# Minibinder variants against a bacterial TfoX N-terminal domain-containing protein

Target, a bacterial TfoX N-terminal domain-containing protein: MAMKNEFVEYLLELLEPFGGVRAKAMFGGFGIYRNDLMFALVAEDTLYLKVDEKTRLDFTAKGLPPFIYENKGKKFSMSYHQAPEEALEDPGEMRQWAEKAYGAALRAAQGKLGKKPKQK

Starting binder: ENSFEQMVRVLKELAAQGDYIAKKILMFIEEMKGDPELQRIIKENANDLRGFFSEFFMYLYEKMGPSYDVDPDDIFDLLNEVYNIARARQ

Modelled complex:
């Protein structure tokens, strides 16, 4: 069944106004990138968006669950949460939610640059 | 080169460029070189790049733990970047 490929293609069409969006294969599904920065992922035909402390309440208030990666009975919870259905149904809603996710990804990337050795 | 060697080559390149997470993973690999589970993962996935990265990620998640002061999200993000670089070079 090619449902994953069709869903990713649909997402890329929906995200066209957001601009610069590409999908890349991952070892666990598809990564969704803007300007070479991953801000979302697709696993089992479900879109998950990058979340941080600034945006987490927007997701948890809607009951949107975190992405849980599983392999051979082992699990971990990631800083990605399921996208709301309105984002999947409307380009304007998708843009707003994608902006939240991209912002979280940018902040995370900036934080990593600041995590150089803590010897000072 | 098997899957592990392909991953390590890319990790070394990123570490040389200053990537903090790549450096941590390389240190961890050296510490765990005698671990039978790691050797099994390497052997069983020698020619399965996707399978290797998936199992190795879970191995890192379970074994690195809090003592390495690394966020699992950062490991996942980095390993997917490394996977795509290694896959593109095949």
């Amino acid at each position: 069944m090619a449902m994953k490929n069709e869903f990713v293609e649909y997402l890329l069409e929906l995200l066209e106004p957001f601009g610069g969006v590409r999908a890349k294969a991952m070892f666990g599904g598809f990564g969704i990138y803007r300007n070479d920065l991953m801000f979302a992922l697709v696993a089992e035909d479900t879109l998950y968006l990058k979340v941080d402390e600034k945006t987490r309440l927007d997701f948890t208030a809607k009951g949107l669950p975190p992405f849980i990666y599983e392999n051979k009975g082992k699990k971990f919870s990631m800083s990605y949460h399921q996208a709301p259905e309105e984002a999947l149904e409307d380009p304007g809603e998708m843009r707003q939610w994608a902006e939240k996710a991209y912002g979280a990804a940018l902040r995370a990337a900036q934080g990593k640059l600041g995590k150089k050795p803590k010897q000072k | 080169e098997n899957s592990f060697e392909q991953m390590v080559r890319v990790l070394k390149e990123l570490a040389a460029q200053g990537d903090y997470i790549a450096k941590k993973i390389l240190m961890f690999i050296e510490e765990m070189k005698g671990d039978p589970e790691l050797q099994r993962i390497i052997k069983e996935n020698a020619n399965d790049l996707r399978g290797f990265f998936s199992e190795f990620f879970m191995y890192l998640y379970e074994k690195m733990g809090p003592s390495y002061d690394v966020d699992p999200d950062d490991i996942f993000d980095l390993l997917n970047e490394v996977y795509n670089i290694a896959r593109a070079r095949q």

All structures and outcomes described here were computed, not measured in experiments.

1. The first candidate, p.Lys23Gln in binder helix 2, was predicted to leave stability about the same and was not kept. Neither lysine nor glutamine made a steady contact with the target, which probably explains why the charge mattered little.

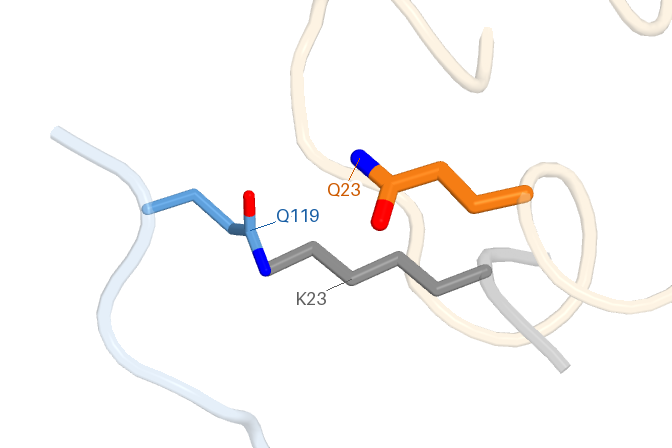
The binder mutation p.Lys23Gln near target Gln119, with the old side chain in gray, the new one in orange and target residues in blue. Dashes in these pictures mark polar contacts in a single prediction; only those that persist from model to model count as bonds in the text.

2. In helix 4, p.Ser54Thr was expected neither to help nor to hurt. Serine hydrogen-bonded to target Tyr69 and Asn71, whereas threonine, with its extra methyl group, rested against them. The packing may have offset the lost hydrogen bonds. The binder kept Ser54.

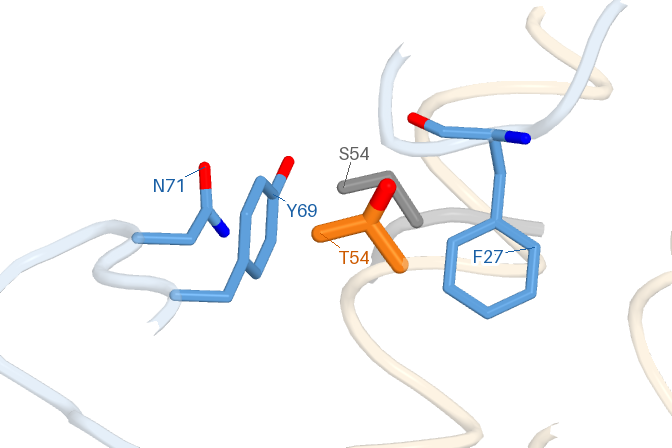
The mutation p.Ser54Thr with target Phe27, Tyr69 and Asn71.

3. Combining p.Tyr20Phe in helix 2 with p.Arg87Val in helix 5 made no appreciable predicted difference, and neither was carried forward. Binder position 20 had no steady target contact with either ring, and Arg87 had only grazed target Ala25, so valine gave up little. Binder Phe76 gained a contact with target Leu41, without evident benefit.

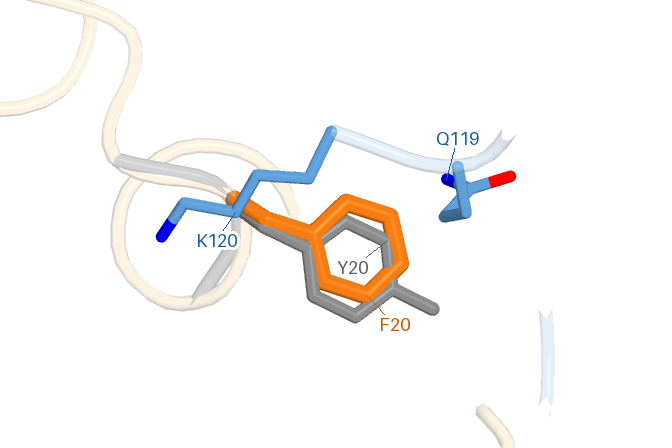
The mutation p.Tyr20Phe with target Gln119 and Lys120, the old binder superimposed on the new pose.

4. The helix 4 mutation p.Glu55Gln came out about neutral in the prediction and was set aside. Glutamate's salt bridge to target Lys72 became a hydrogen bond, and packing against that lysine persisted. Binder Arg40 also ceased to lie near the lysine's like charge, so losses and gains may have balanced.

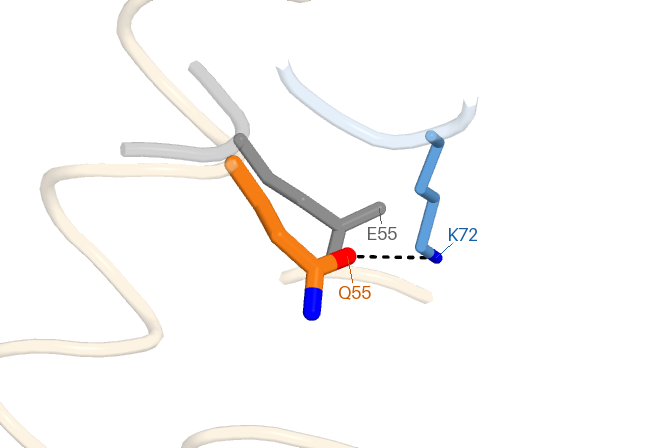
The mutation p.Glu55Gln beside target Lys72.

5. Predicted stability was essentially unchanged by p.Phe53Tyr in helix 4. Both rings lay against target Phe27, and the added hydroxyl found no hydrogen-bonding partner on the target. The starting binder remained the best design so far.

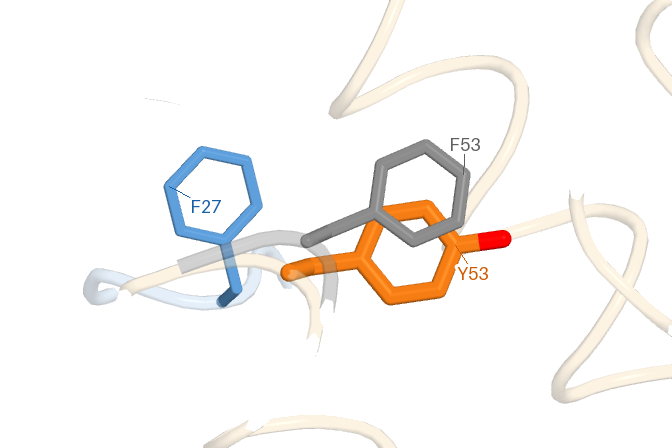
The mutation p.Phe53Tyr beside target Phe27.

6. Further along helix 4, p.Tyr61Ile was predicted to stabilize the complex and gave a new best design so far. Isoleucine packed against target Phe76, as tyrosine had. Meanwhile, binder Phe57 shifted from target Phe76 to Met78, and binder Phe76 reached target Leu41. The smaller aliphatic side chain may have let the neighboring hydrophobic groups fit together better.

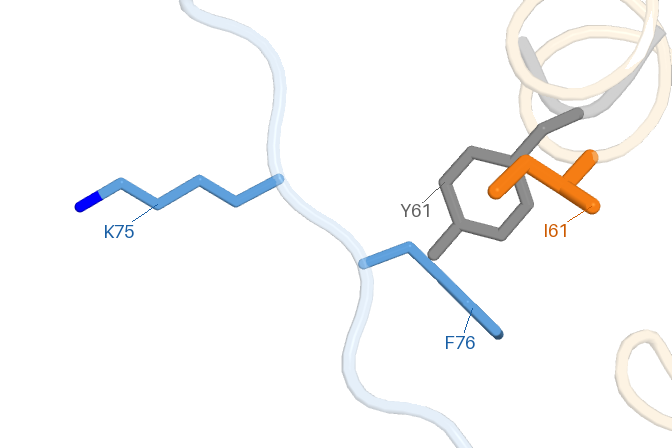
The mutation p.Tyr61Ile with target Lys75 and Phe76.

7. The candidate with p.Gly65Leu, late in helix 4, was expected to help binding and was adopted. Neither residue touched the target steadily. Elsewhere, binder Glu44 gained a salt bridge to target Lys72, while binder Asp73 lost packing and a backbone hydrogen bond with target Ser79, and binder Asp77 lost its hydrogen bond to target Tyr80. These mixed changes did not explain the result, though leucine's greater preference for helices might.

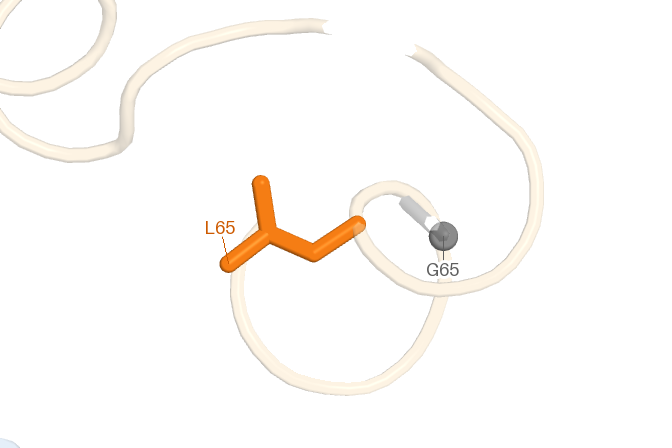
The mutation p.Gly65Leu, with no target residue close enough to be drawn.

8. With p.Asn80Ile in helix 5, the complex was predicted to be more stable, and the mutation was retained. Asparagine had touched target Met26 and Phe27 and hydrogen-bonded to the Phe27 backbone. Isoleucine instead lay against target Met26 and Met38, suggesting that these methionines suited a nonpolar partner well enough to outweigh the lost bond. Binder Ser54, Glu62 and Leu65 also gained contacts with target Tyr69, Lys74 and Phe76, respectively.

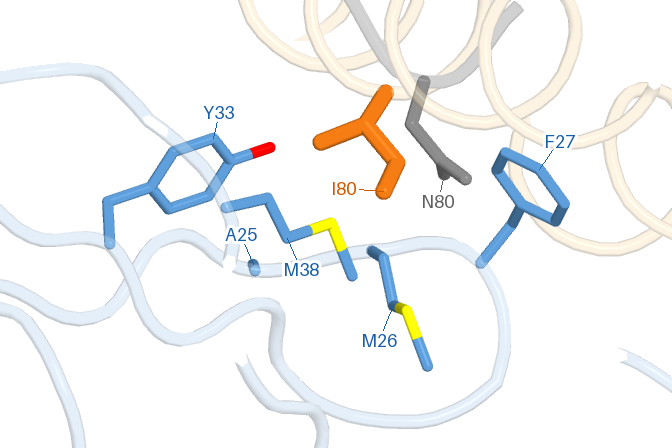
The mutation p.Asn80Ile among target Ala25, Met26, Phe27, Tyr33 and Met38.

9. In helix 3, p.Glu44Tyr was expected to hurt, so glutamate stayed. It had formed a salt bridge with target Lys72, which tyrosine only brushed. The neutral ring apparently offered too little packing to replace the charge pair.

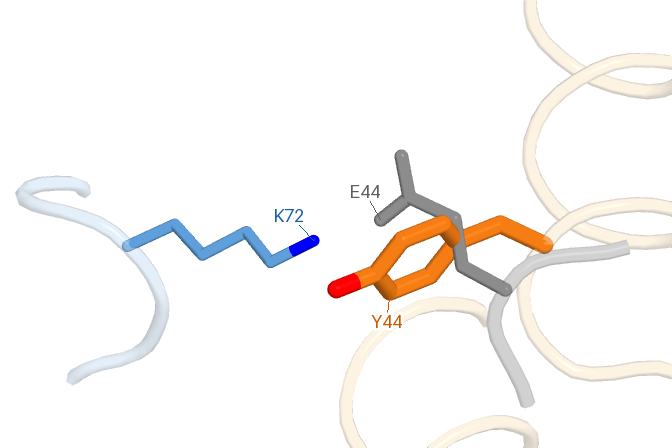
The mutation p.Glu44Tyr beside target Lys72.

10. Applied again, now to the best design so far, p.Glu55Gln was predicted to destabilize the complex and was dropped. This time glutamine made only glancing contact with target Asn71 and Lys72, with no hydrogen bond replacing the salt bridge. Binder Ser54 also lost a backbone hydrogen bond to target Tyr69, although binder Arg40 again ended up away from target Lys72. The contrast with candidate 4 suggested that losing the charge was tolerable only while the side chain still held the lysine.

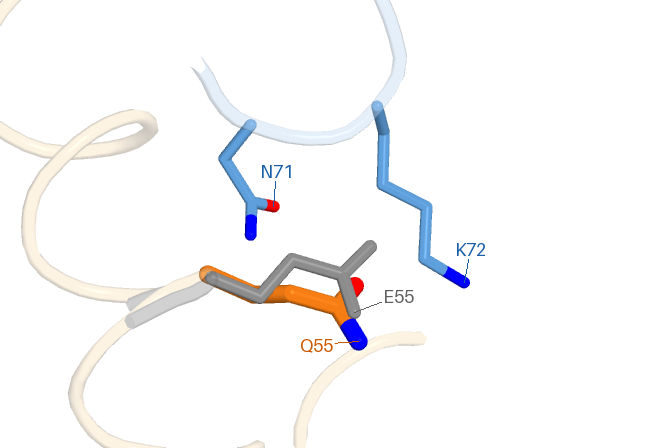
The mutation p.Glu55Gln with target Asn71 and Lys72.

11. Lengthening an acidic side chain in helix 5 through p.Asp77Glu was expected to help, and this became the best design so far. Aspartate had hydrogen-bonded to target Tyr33. Glutamate instead formed a salt bridge with target Lys50 and a hydrogen bond with target Tyr80. Its extra methylene probably brought the carboxylate within reach of both.

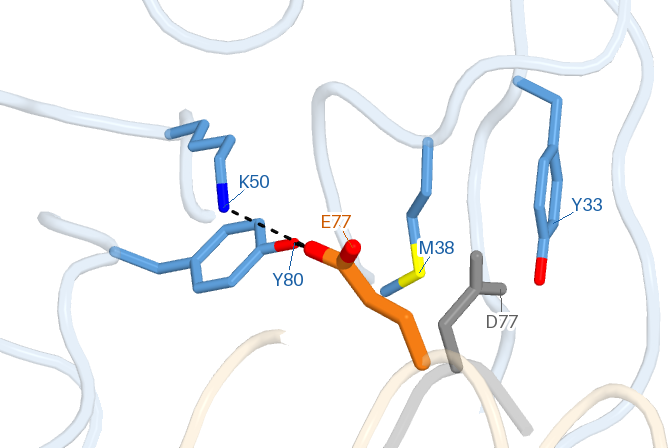
The mutation p.Asp77Glu with target Tyr33, Met38, Lys50 and Tyr80.

12. Little change in binding was predicted for p.Glu31Gln in helix 2, which was not kept. Glutamate had formed a salt bridge with target Lys120, and glutamine had no lasting contact. That lysine ends the target chain and may be too mobile for the pairing to contribute much.

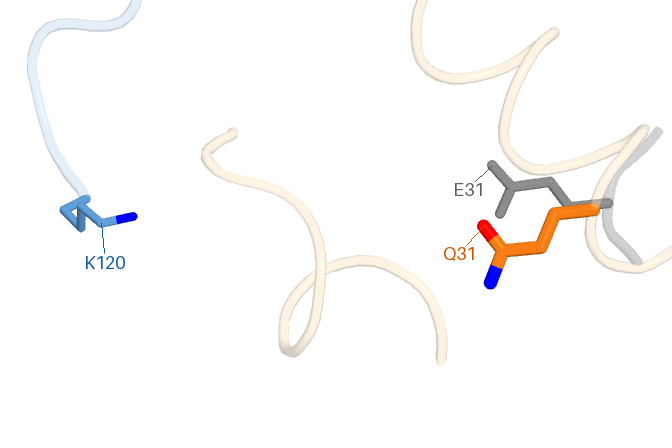
The mutation p.Glu31Gln beside target Lys120.

13. Together, p.Lys24Ser in helix 2 and p.Ile61Val in helix 4 were predicted to stabilize the complex, and both were carried forward. Lysine had leaned on target Pro117, whereas serine only skimmed Pro117 and Lys118. Valine preserved the contact with target Phe76. Binder Lys23 and Met27 now met target Pro117, and binder Tyr20 met target Lys115, while binder Asp74 lost its salt bridge to target Lys112 and binder Phe76 left target Leu41. The target's tail may have settled better along helix 2, but neither mutation was tested alone, so neither could be given the credit.

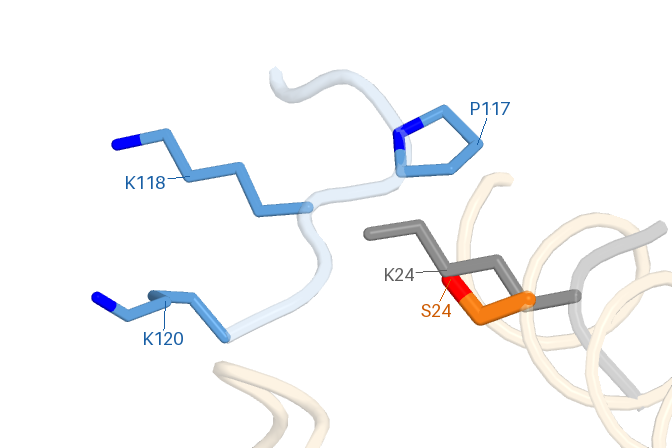
The mutation p.Lys24Ser with target Pro117, Lys118 and Lys120.

14. The helix 5 mutation p.Glu77Leu was expected to hurt binding and was discarded. Leucine touched target Met38 but could not reproduce glutamate's salt bridge to target Lys50 or its hydrogen bond to Tyr80. Binder Tyr20, Met27 and Ser54 lost contacts as well. Taken with candidate 11, this suggested that the site needed both negative charge and sufficient reach.

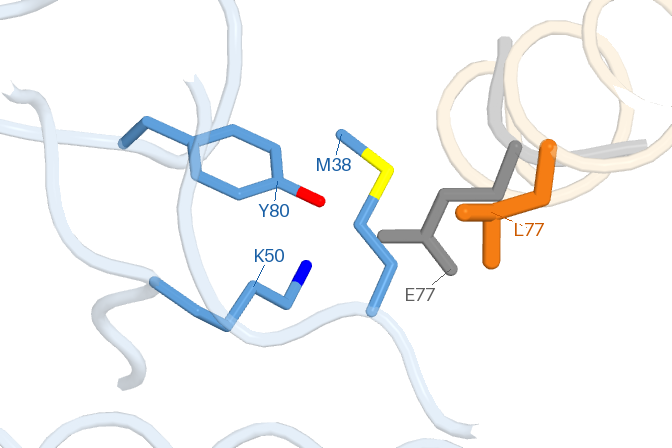
The mutation p.Glu77Leu with target Met38, Lys50 and Tyr80.

15. Introducing p.Ile80Tyr in helix 5 was predicted to destabilize the complex, so isoleucine remained. Tyrosine kept the contacts isoleucine by then made with target Met26, Phe27 and Met38, and added Gly31. However, binder Phe76 lost target Met26, and binder Asn84 traded its hydrogen bond to the target Ala25 backbone for contact with Met26. The bulky ring probably displaced its neighbors, a cost that a restored salt bridge between binder Asp74 and target Lys112 did not offset.

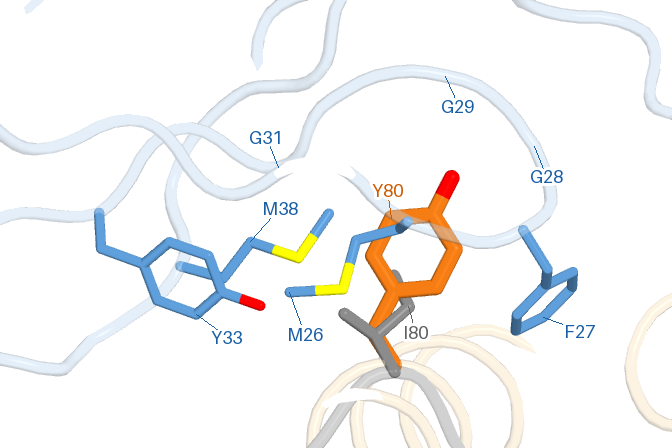
The mutation p.Ile80Tyr among target residues including Met26, Phe27, Gly31 and Met38.

16. Near the start of helix 5, p.Asp73Pro was expected to hurt and was not adopted. Aspartate had formed a salt bridge with target Lys50 and hydrogen bonds with the backbone and side chain of target Ser79. Proline made only faint contact with those residues and with target Met78 and Tyr80. Loss of the polar network was the likely cause.

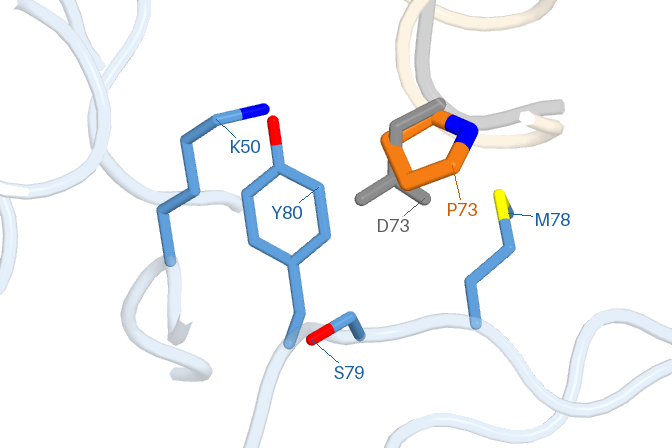
The mutation p.Asp73Pro with target Lys50, Met78, Ser79 and Tyr80.

The best design overall was candidate 13, predicted to form a far more stable complex than the starting binder, with a confidently modelled interface. Relative to the start, it carried p.Lys24Ser, p.Tyr61Val, p.Gly65Leu, p.Asp77Glu and p.Asn80Ile.

Final binder: ENSFEQMVRVLKELAAQGDYIAKSILMFIEEMKGDPELQRIIKENANDLRGFFSEFFMYLVEKMLPSYDVDPDDIFELLIEVYNIARARQ

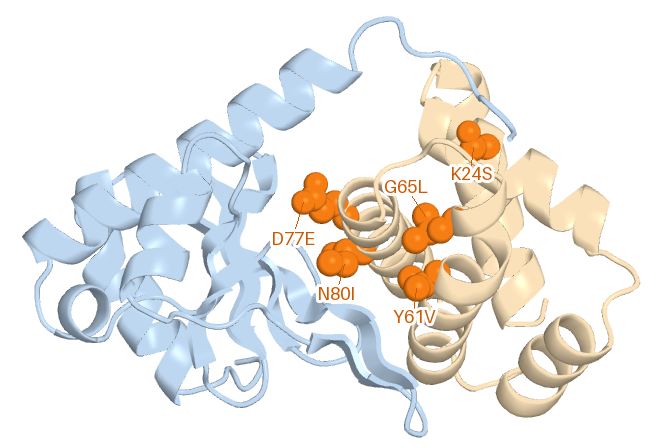
The whole final complex, with the target in pale blue, the binder in pale orange and side chains that differ from the start as orange spheres.

The predictions favored a hydrophobic face on binder helices 4 and 5. Binder Phe53, Phe57, Phe76, Leu79, Ile80 and Tyr83 gathered around target Phe27, with some extending to target Met26, Met38, Tyr69 and Met78. At binder position 80, medium-sized, nonpolar isoleucine fared better than asparagine or tyrosine. Near target Phe76, the preference was for a compact branched side chain at binder position 61 and for leucine over glycine at 65.

Around this face, the predictions favored acidic binder residues: Asp73 and the longer Glu77 toward target Lys50, Ser79 and Tyr80, and Glu44 and Glu55 toward target Lys72. Binder helix 2 lay along the target's tail, though removing the charge at binder position 23 or 31 mattered little when tried. The changes to avoid, by these predictions, were neutralizing the acids facing target Lys50 and Lys72, placing proline at binder position 73, and crowding position 80 with a large ring.